Q: The target is a YCII-related domain-containing protein from Actinomycetes: MRYCLLMHYQEGTEVGLTEEDMAPAMAAFQQYADDLSAAGVLIDTEVLESVVATTTVTAHSGTPEIQDGPFADTKEKLGGIFVIEVDNLDEALKWAQRNPANGWGWIEIRPVARTYAADRGWYNP

The starting nanobody, numbered sequentially along its chain, is: ELQLVESGGGLVQAGGSLTVSCAASGRNLRIFAMGWSRQAPGKERELVAGIMANGSTYYADSVKGRFTISRDNAKNTLYLQMNSLKPEDTAMYYCAALYIFDLDIDELESYEYWGQGTQVTVSG

Predicted complex (target, then binder):
């Protein structure tokens, strides 16, 4: 089964953290990604830029709209994602509990309903 | 460099309450999980309570329900509220820290930064 591990946390710049303050976090994420890869369960991972780099697009008003910034203003921001392939939720939970973002944020575990491949289209992973 | 300074220790009657605090300087507490340990005369140091940056807590069984750990990240300060104090709570109380990516807040040996301690004495 494929799961998304969604990392939510307050951004360091909003709370006065420097790059030097955050450097240990990057080392911890490197080790975590390496462990997932060595176990053969890592499909993809992305750590996002700050929400201030967000551009939001919609046409829900009937006209195409583009705005600077996120759709919603929240205290904890989506900061990144790990996509993993494991047998069940219990295995996904073990990996989620090892995620470094648990130290200052939250990890949501969400099963993937469908995934896309160019030669297959949409399928259930 | 992270420096930790405890305060608020003193003499208190059994059944009383006391708050000790730990002022941090040199680094932002948001990258640290924090803890309190204590050492009674002639005994080994023991971990009393821990708190992650997200607010998740740990308590030793001997203090659960009586002690409350808290943190104020804006003030760079850690607190331990101690209620229903007993003579066996008499100890030197130490503030400690480890980086938040180390999730072992219930492991005394994981703590890398230590204060000098504040004495709590419970009489009666």
């Amino acid at each position: 089964m494929r799961y998304c591990l969604l990392m939510h946390y307050q951004e360091g710049t909003e709370v006065g953290l420097t790059e030097e303050d955050m450097a240990p976090a990057m080392a911890a994420f490197q080790q975590y990604a390496d462990d997932l890869s060595a176990a053969g369960v890592l499909i993809d991972t992305e750590v996002l830029e700050s929400v201030v780099a967000t551009t939001t697009v919609t046409a829900h008003s009937g006209t195409p709209e583009i705005q600077d910034g996120p759709f919603a203003d929240t205290k904890e921001k989506l900061g990144g994602i790990f996509v993993i392939e494991v047998d069940n939720l219990d295995e996904a939970l073990k990996w989620a509990q090892r995620n470094p973002a648990n130290g200052w944020g939250w990890i949501e575990i969400r099963p993937v309903a469908r995934t896309y491949a160019a030669d297959r289209g949409w399928y259930n992973p | 460099e992270l420096q930790l300074v405890e305060s608020g220790g003193g003499l208190v009657q059994a059944g009383g309450s006391l708050t000790v605090s730990c002022a941090a300087s040199g680094r932002n507490l948001r990258i640290f999980a924090m803890g309190w340990s204590r050492q009674a005369p002639g005994k080994e140091r023991e971990l009393v309570a821990g708190i992650m940056a997200n607010g998740s807590t740990y308590y030793a069984d001997s203090v659960k329900g009586r002690f409350t750990i808290s943190r104020d990240n804006a003030k760079n300060t850690l607190y331990l509220q101690m209620n229903s104090l007993k003579p066996e709570d008499t100890a030197m109380y130490y503030c400690a820290a480890l980086y938040i990516f180390d999730l072992d807040i219930d492991e005394l040996e994981s703590y890398e930064y230590w204060g000098q301690g504040t004495q709590v004495t419970v009489s009666g």

A: All structures and binding outcomes here are computed predictions, not measurements.

Q: What is the expected effect of the first step, Leu103→Tyr in the binder's CDR3?

A: It is expected to diminish binding. Neither version has a reliable pose on the target, so contacts cannot explain why. The starting design remains the template, the best design so far and the basis for the next step.

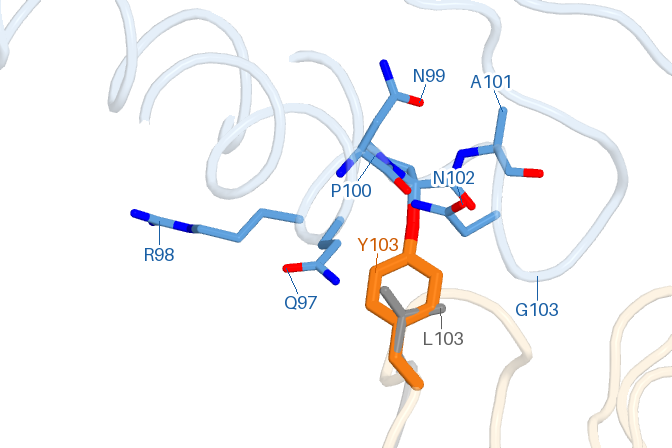
Leu103→Tyr near target residues Gln97 to Gly103, with the old side chain gray, the new one orange and the target's residues blue. The close-ups each come from a single predicted structure, whose polar contacts are dashed; only those that persist from model to model count as bonds in the text.

Q: Does Tyr99→Ile, also in CDR3, leave binding intact?

A: Yes, predicted binding is essentially untouched. With either the aromatic ring or the branched hydrocarbon, the binder's placement is uncertain, and the template keeps Tyr99.

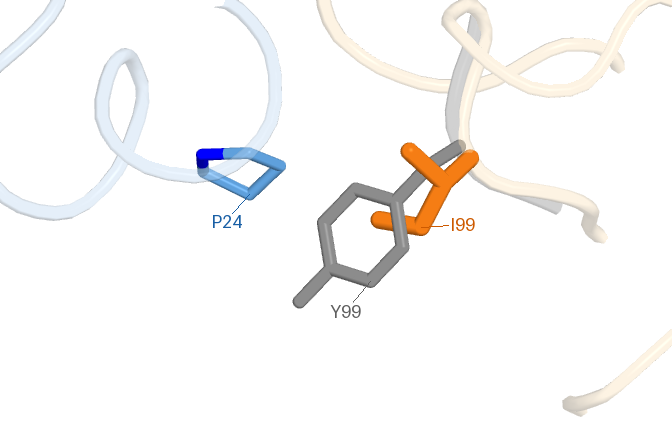
Tyr99→Ile beside target Pro24.

Q: If we swap in Ile100→Phe next door, does the binder hold on any differently?

A: Yes, it is predicted to hold on better. A credible pose emerges, with Phe100 against the target's helical residues Met22, Ala25 and Trp104. A broad nonpolar ring plausibly spans this hydrophobic patch better than isoleucine does. This variant becomes the template.

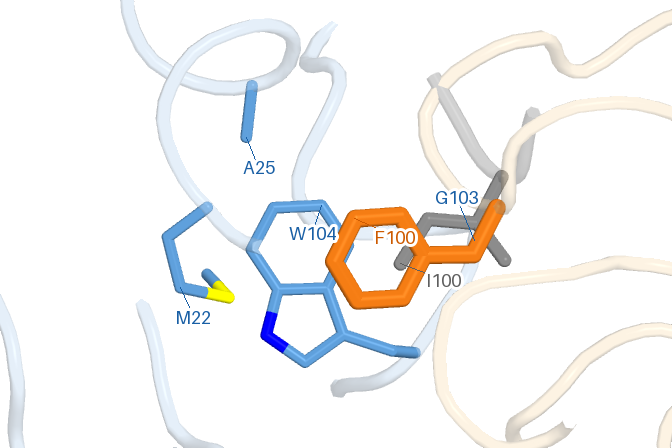
Ile100→Phe with target Met22, Ala25, Gly103 and Trp104.

Q: What should Met52→Arg in CDR2 do to binding?

A: It is expected to enhance it. Methionine only grazes target Asn102 and Gly103, whereas arginine rests against Gly103. The binder's Leu103 also gains contact with target Pro100, while its Asn54 stops packing against target Gly103. Arginine's long stem and polar tip may suit the exposed backbone here, though no hydrogen bond from it is evident. Arg52 joins the template.

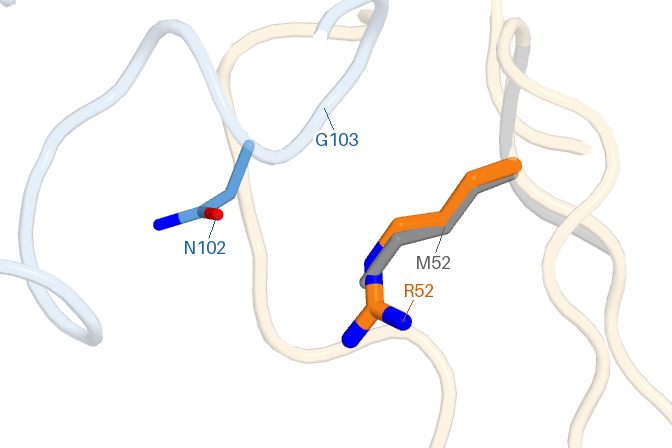
Met52→Arg with target Asn102 and Gly103.

Q: Does combining Arg30→Met in CDR1 with Asn54→Lys, Phe100→Val and Phe101→Val leave binding intact?

A: No, it impairs predicted binding. Met30 keeps target Val15 but loses Leu17, and Val100 keeps target Trp104 but loses Met22. Val101 retains the old ring's contacts and adds Trp104. Lys54 still bonds to the backbone of target Asn102 and Gly105, but binder positions 52 to 54 all let go of Gly103. A new bond from binder Asn28 to target Val15 apparently cannot compensate. No single substitution can be blamed, and the template stands.

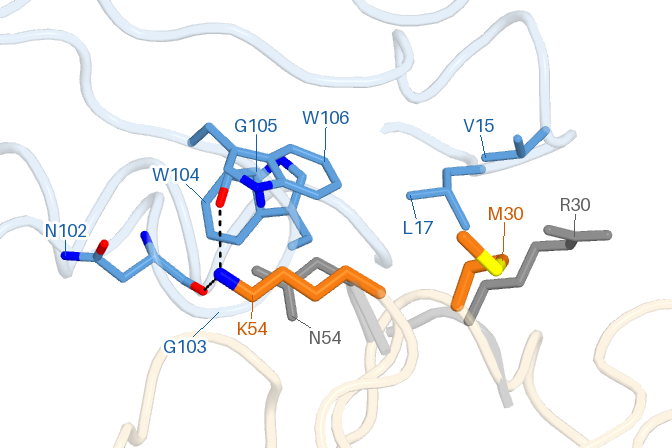
Asn54→Lys and Arg30→Met with target Val15, Leu17 and Asn102 to Trp106.

Q: With Arg27→Lys, Arg30→Leu, Arg52→Tyr and Ala53→Met, does the binder hold on any differently?

A: Yes, it is predicted to lose much of its hold. Lys27, though still positive, lacks arginine's salt bridge to target Asp21, while Leu30 preserves the old contacts. Tyr52 only brushes target Gly103, and binder residues 53 and 54 lose their backbone hydrogen bonds to it. Added bulk may push CDR2 away, but that effect is not isolated. Nothing carries forward.

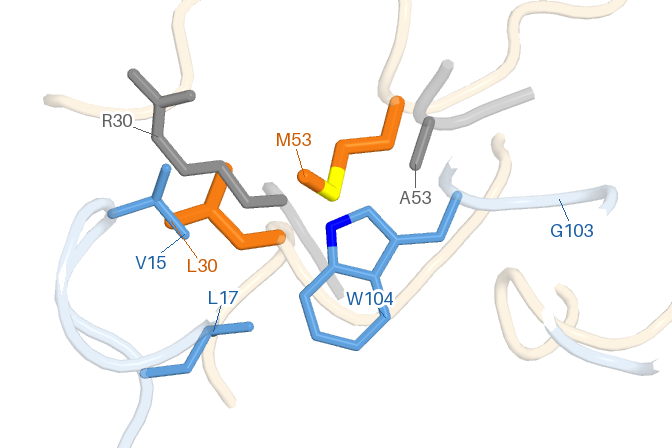
Arg30→Leu and Ala53→Met with target Val15, Leu17, Gly103 and Trp104.

Q: What is the expected effect of Arg52→Lys, Ala53→Ser, Phe100→Tyr and Leu103→Val together?

A: They are expected to diminish binding. Ser53 keeps alanine's contacts, but Lys52 merely skims the target and Tyr100 loses target Met22. Leu103 reaches target Arg98, Pro100 and Asn102, whereas the shorter valine reaches only Asn102. Even conservative substitutions seem to loosen the fit when combined, so the template is unchanged.

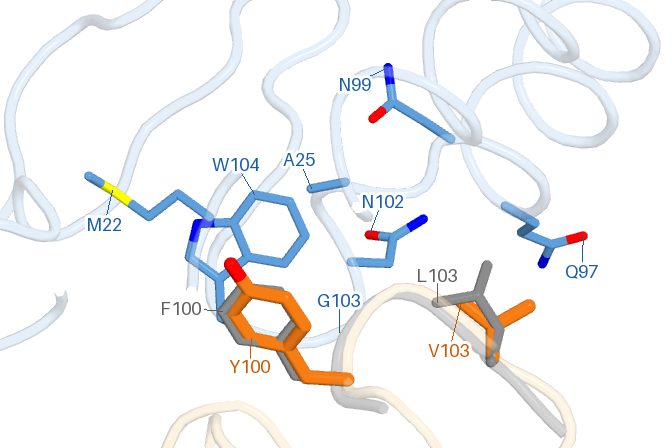
Phe100→Tyr and Leu103→Val with target residues including Met22, Asn102 and Trp104.

Q: Does binding stay intact with Arg27→Phe, Arg52→Asp, Phe101→Tyr and Leu103→Arg?

A: No, predicted binding is severely impaired, and the template stays. With no trustworthy pose, the new contacts are unknown. Chemically, Phe27 cannot form the salt bridge to target Asp21, Asp52 reverses a charge, and Arg103 puts a charge where leucine packs. Any of these could contribute.

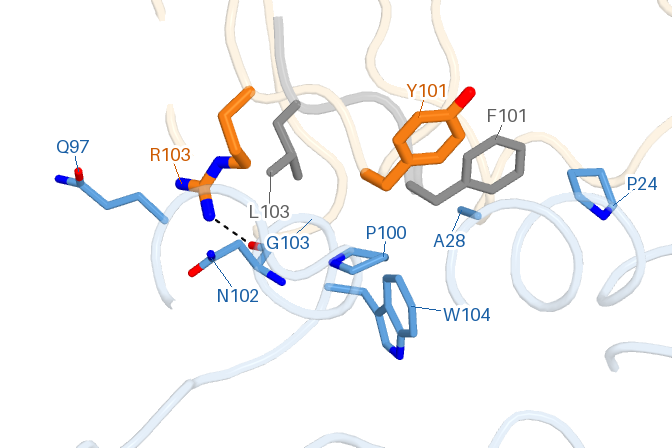
Leu103→Arg and Phe101→Tyr with target residues including Pro24, Ala28, Pro100 and Asn102.

Q: If we make Phe100→Ile alone, with Arg52 now present, does the hold change?

A: Yes, the binder loses some hold in the prediction. Isoleucine touches target Gly103 and Trp104 but misses Met22, and binder Asn54 loses its backbone bond to Gly103. This supports the idea that the ring bridges the patch better, and the template keeps Phe100.

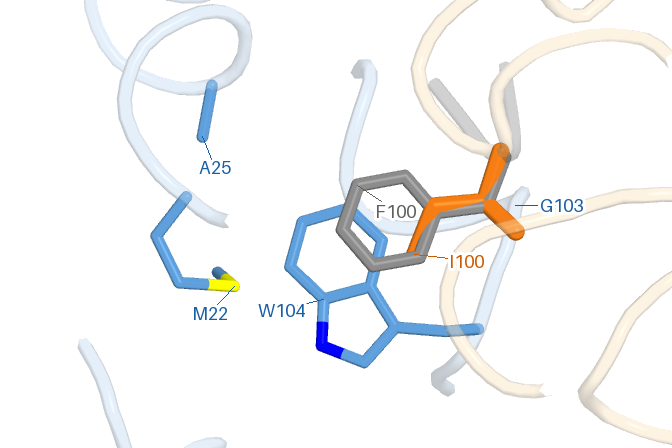
Phe100→Ile with target Met22, Ala25, Gly103 and Trp104.

Q: What should we expect from Ala53→Gly in CDR2?

A: Binding is expected to weaken. The backbone hydrogen bond to target Gly103 survives, but removing the methyl group ends the contact with target Trp104. That loss, or glycine's greater flexibility, may outweigh a new contact between binder Asn54 and target Gly105. The template is unchanged.

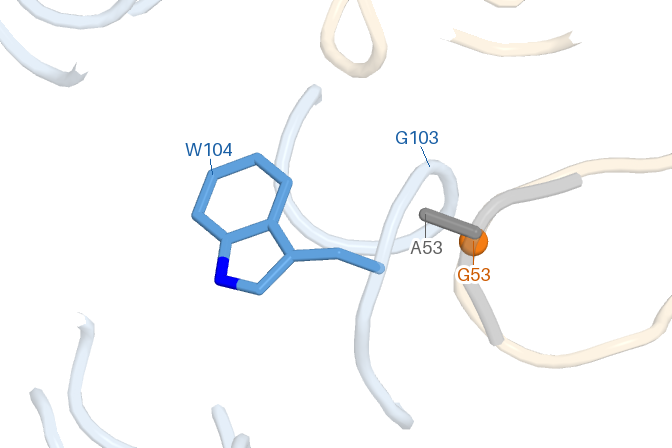
Ala53→Gly with target Gly103 and Trp104.

Q: Does the set Arg30→Ala, Ala53→Gly, Phe100→Ile and Phe101→Trp leave binding intact?

A: Yes, and it improves predicted binding, so all four enter the template. Ala30 still touches target Val15 and Leu17, and Trp101 covers target Pro24, Ala25 and Ala28, as phenylalanine does. Gly53 gives up target Trp104, and Ile100 gives up Met22. In CDR1, however, Ile31 picks up Met22, and Asn28 gains hydrogen bonds to the backbone of target Val15 and Gly16.

Since Gly53 and Ile100 each fare worse alone, the benefit presumably comes from the other two or from the combination. Alanine may let CDR1 settle closer, and tryptophan may cover more of the helix, but neither is isolated here.

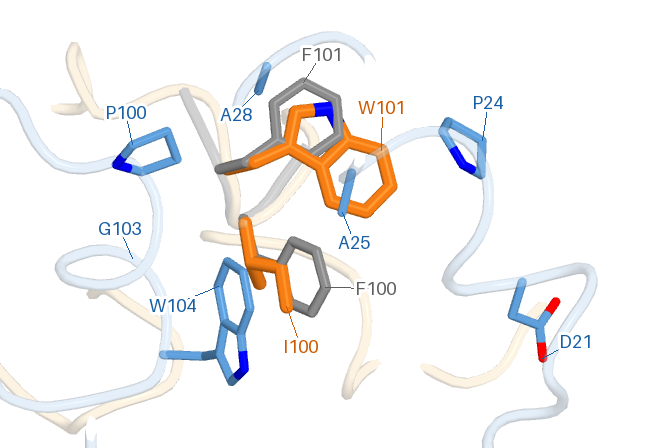
Phe101→Trp and Phe100→Ile with target residues including Pro24, Ala25, Ala28 and Trp104.

Q: If we swap in Trp101→Asn, does the binder hold on any differently?

A: Yes, its modelled hold is far weaker. Asparagine keeps target Ala25 and Ala28 but loses Pro24, which binder Tyr99 now touches. The binder's Ile31 and Leu103 also lose target Met22 and Pro100, respectively. A small polar amide is probably a poor cover for this nonpolar helix face. Trp101 stays.

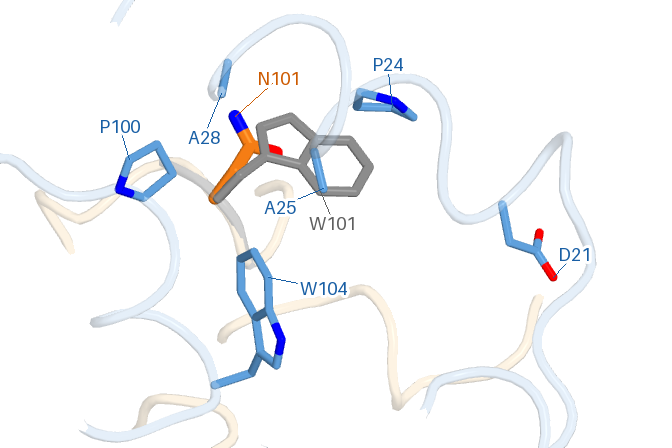
Trp101→Asn with target residues including Pro24, Ala25, Ala28 and Pro100.

Q: What is the expected effect of Gly53→Phe?

A: It is expected to diminish binding greatly. The ring meets target Val15 and Trp104, but the backbone hydrogen bond to target Gly103 disappears. Alanine and serine both allow that bond, so a bulky side chain likely holds the two backbones apart. The template keeps Gly53.

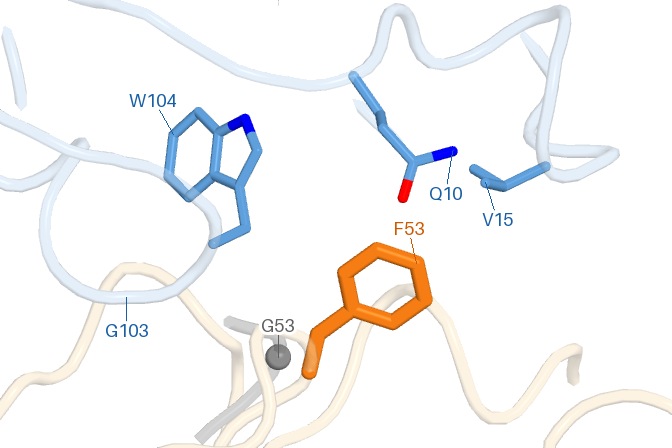
Gly53→Phe with target Gln10, Val15, Gly103 and Trp104.

Q: Do Arg52→Ile, Gly53→Ala, Asn54→Thr and Ile100→Leu together leave binding intact?

A: No, they are predicted to impair it badly, and none is kept. In the template, Asn54 bonds to the backbone of target Asn102 and Gly105 and lies against Trp104 to Trp106. Two side chains that branch close to the backbone might disturb that part of CDR2, but the variant cannot be placed reliably, so this is conjecture.

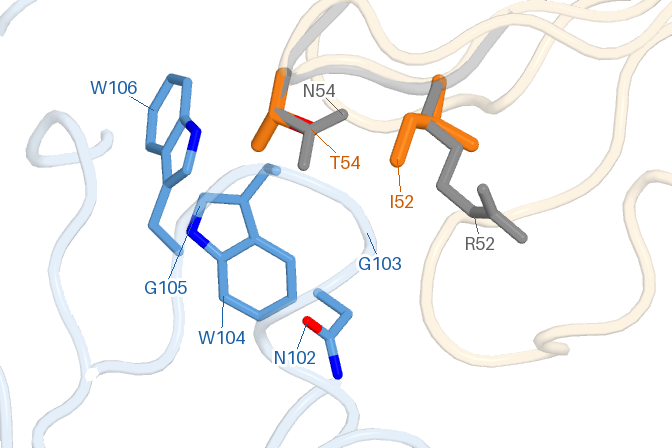
Asn54→Thr and Arg52→Ile, with the variant laid onto the template's pose, beside target Asn102 to Trp106.

Q: With Gly53→Ala, Leu98→Gln, Trp101→Phe and Ile105→Phe, does the hold change?

A: Yes, the predicted hold drops sharply. Phe101 keeps tryptophan's partners and adds target Pro100, but Ala53 has no lasting contact. The binder's Arg52 loses target Gly103, and its Asn28 and Asn54 lose their bonds to target Val15 and Asn102, respectively. Binder positions 98 and 105 make no steady contact before or after, so any effect from them is probably indirect, perhaps through CDR3's shape. The template stands.

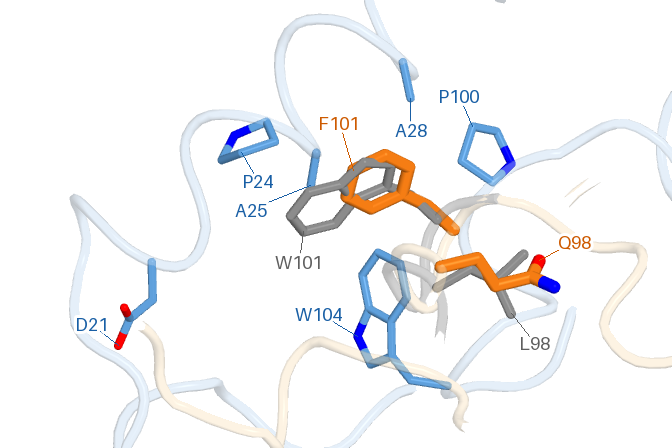
Trp101→Phe and Leu98→Gln with target residues including Pro24, Ala25, Ala28 and Pro100.

Q: What should Arg52→His do to binding?

A: It is expected to diminish it. Histidine still lies against target Gly103, but contacts shift elsewhere. Binder Asn28 loses target Val15, Gly16 and Leu17, while binder Ile31 and Tyr99 gain hydrogen bonds to target Val15 and Asp21, and Trp101 reaches Leu17. The shorter side chain may seat the whole binder less favorably. Arg52 stays.

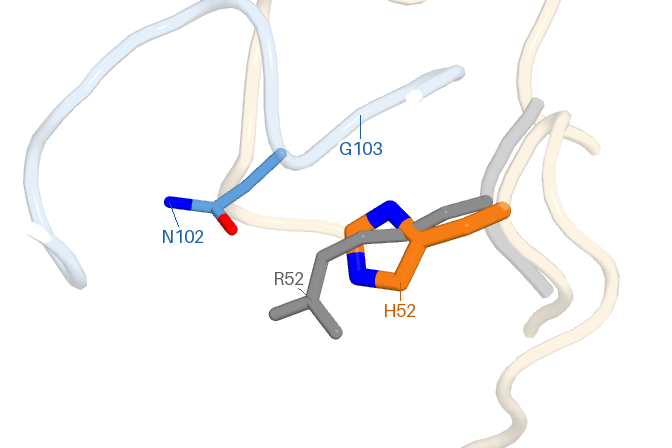
Arg52→His with target Asn102 and Gly103.

Q: Does Ala30→Ile in CDR1 leave binding intact?

A: No, it impairs binding in the prediction. Both side chains touch target Val15 and Leu17, but with isoleucine, binder Asn28 loses its hydrogen bonds to the backbone of Val15 and Gly16. The extra bulk may keep CDR1 from nestling against this target loop. The template keeps Ala30.

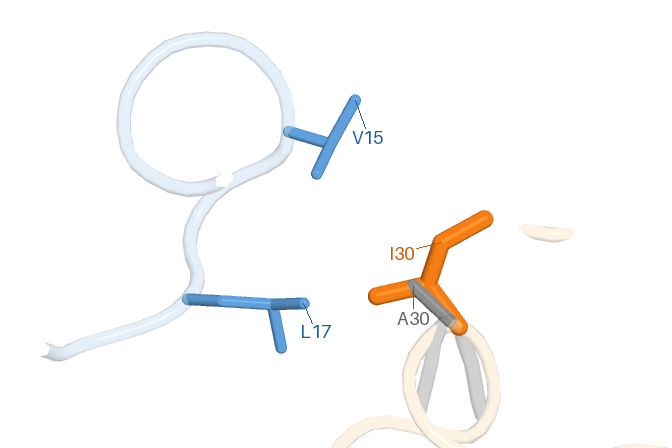
Ala30→Ile with target Val15 and Leu17.

Q: If we swap in Arg52→Met, does the binder hold on any differently?

A: Yes, it is predicted to hold far less well, so Arg52 remains. Methionine still meets target Gly103, and binder Ile31 loses target Met22. These contacts hardly explain so large a drop, though its direction agrees with the earlier comparison of these two residues.

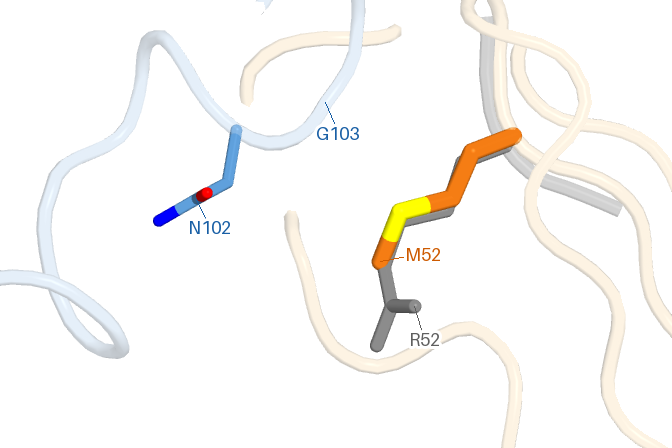
Arg52→Met with target Asn102 and Gly103.

Q: Which design ranks best overall?

A: The template from the eleventh step, which differs from the start by Arg30→Ala, Met52→Arg, Ala53→Gly and Phe101→Trp. It has a confidently modelled interface and far better predicted binding than the start.

Its sequence is: ELQLVESGGGLVQAGGSLTVSCAASGRNLAIFAMGWSRQAPGKERELVAGIRGNGSTYYADSVKGRFTISRDNAKNTLYLQMNSLKPEDTAMYYCAALYIWDLDIDELESYEYWGQGTQVTVSG

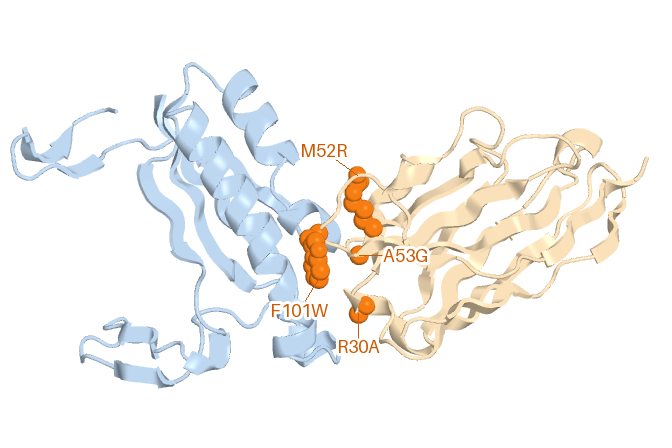
The whole final complex, with the target pale blue, the binder pale orange and the side chains that differ from the start as orange spheres.

Q: What does this target want from a binder?

A: The predictions favor a CDR2 that lies close along target Asn102 to Trp106. That means arginine at 52, a small residue at 53 whose backbone can bond to target Gly103, and Asn54 bonding to the neighboring target backbone. Alanine beats glycine at 53 in their only direct comparison, although the best design carries glycine.

In CDR3, they favor nonpolar coverage: a large aromatic at 101 over target Pro24, Ala25 and Ala28, leucine at 103 against target Arg98, Pro100 and Asn102, and a hydrophobic residue at 100 on target Trp104. Phenylalanine beats isoleucine at 100 as a single substitution, but isoleucine serves in the best design, where binder Ile31 covers target Met22.

In CDR1, they favor a small Ala30 beside target Val15 and Leu17, with Asn28 bonding to that loop's backbone and Arg27 pairing with target Asp21, though neither of those two is varied alone.

They disfavor bulk at binder position 53, isoleucine at 30, a small polar residue at 101, and methionine or histidine at 52. Added packing seems a poor trade when it costs hydrogen bonds to the target's backbone.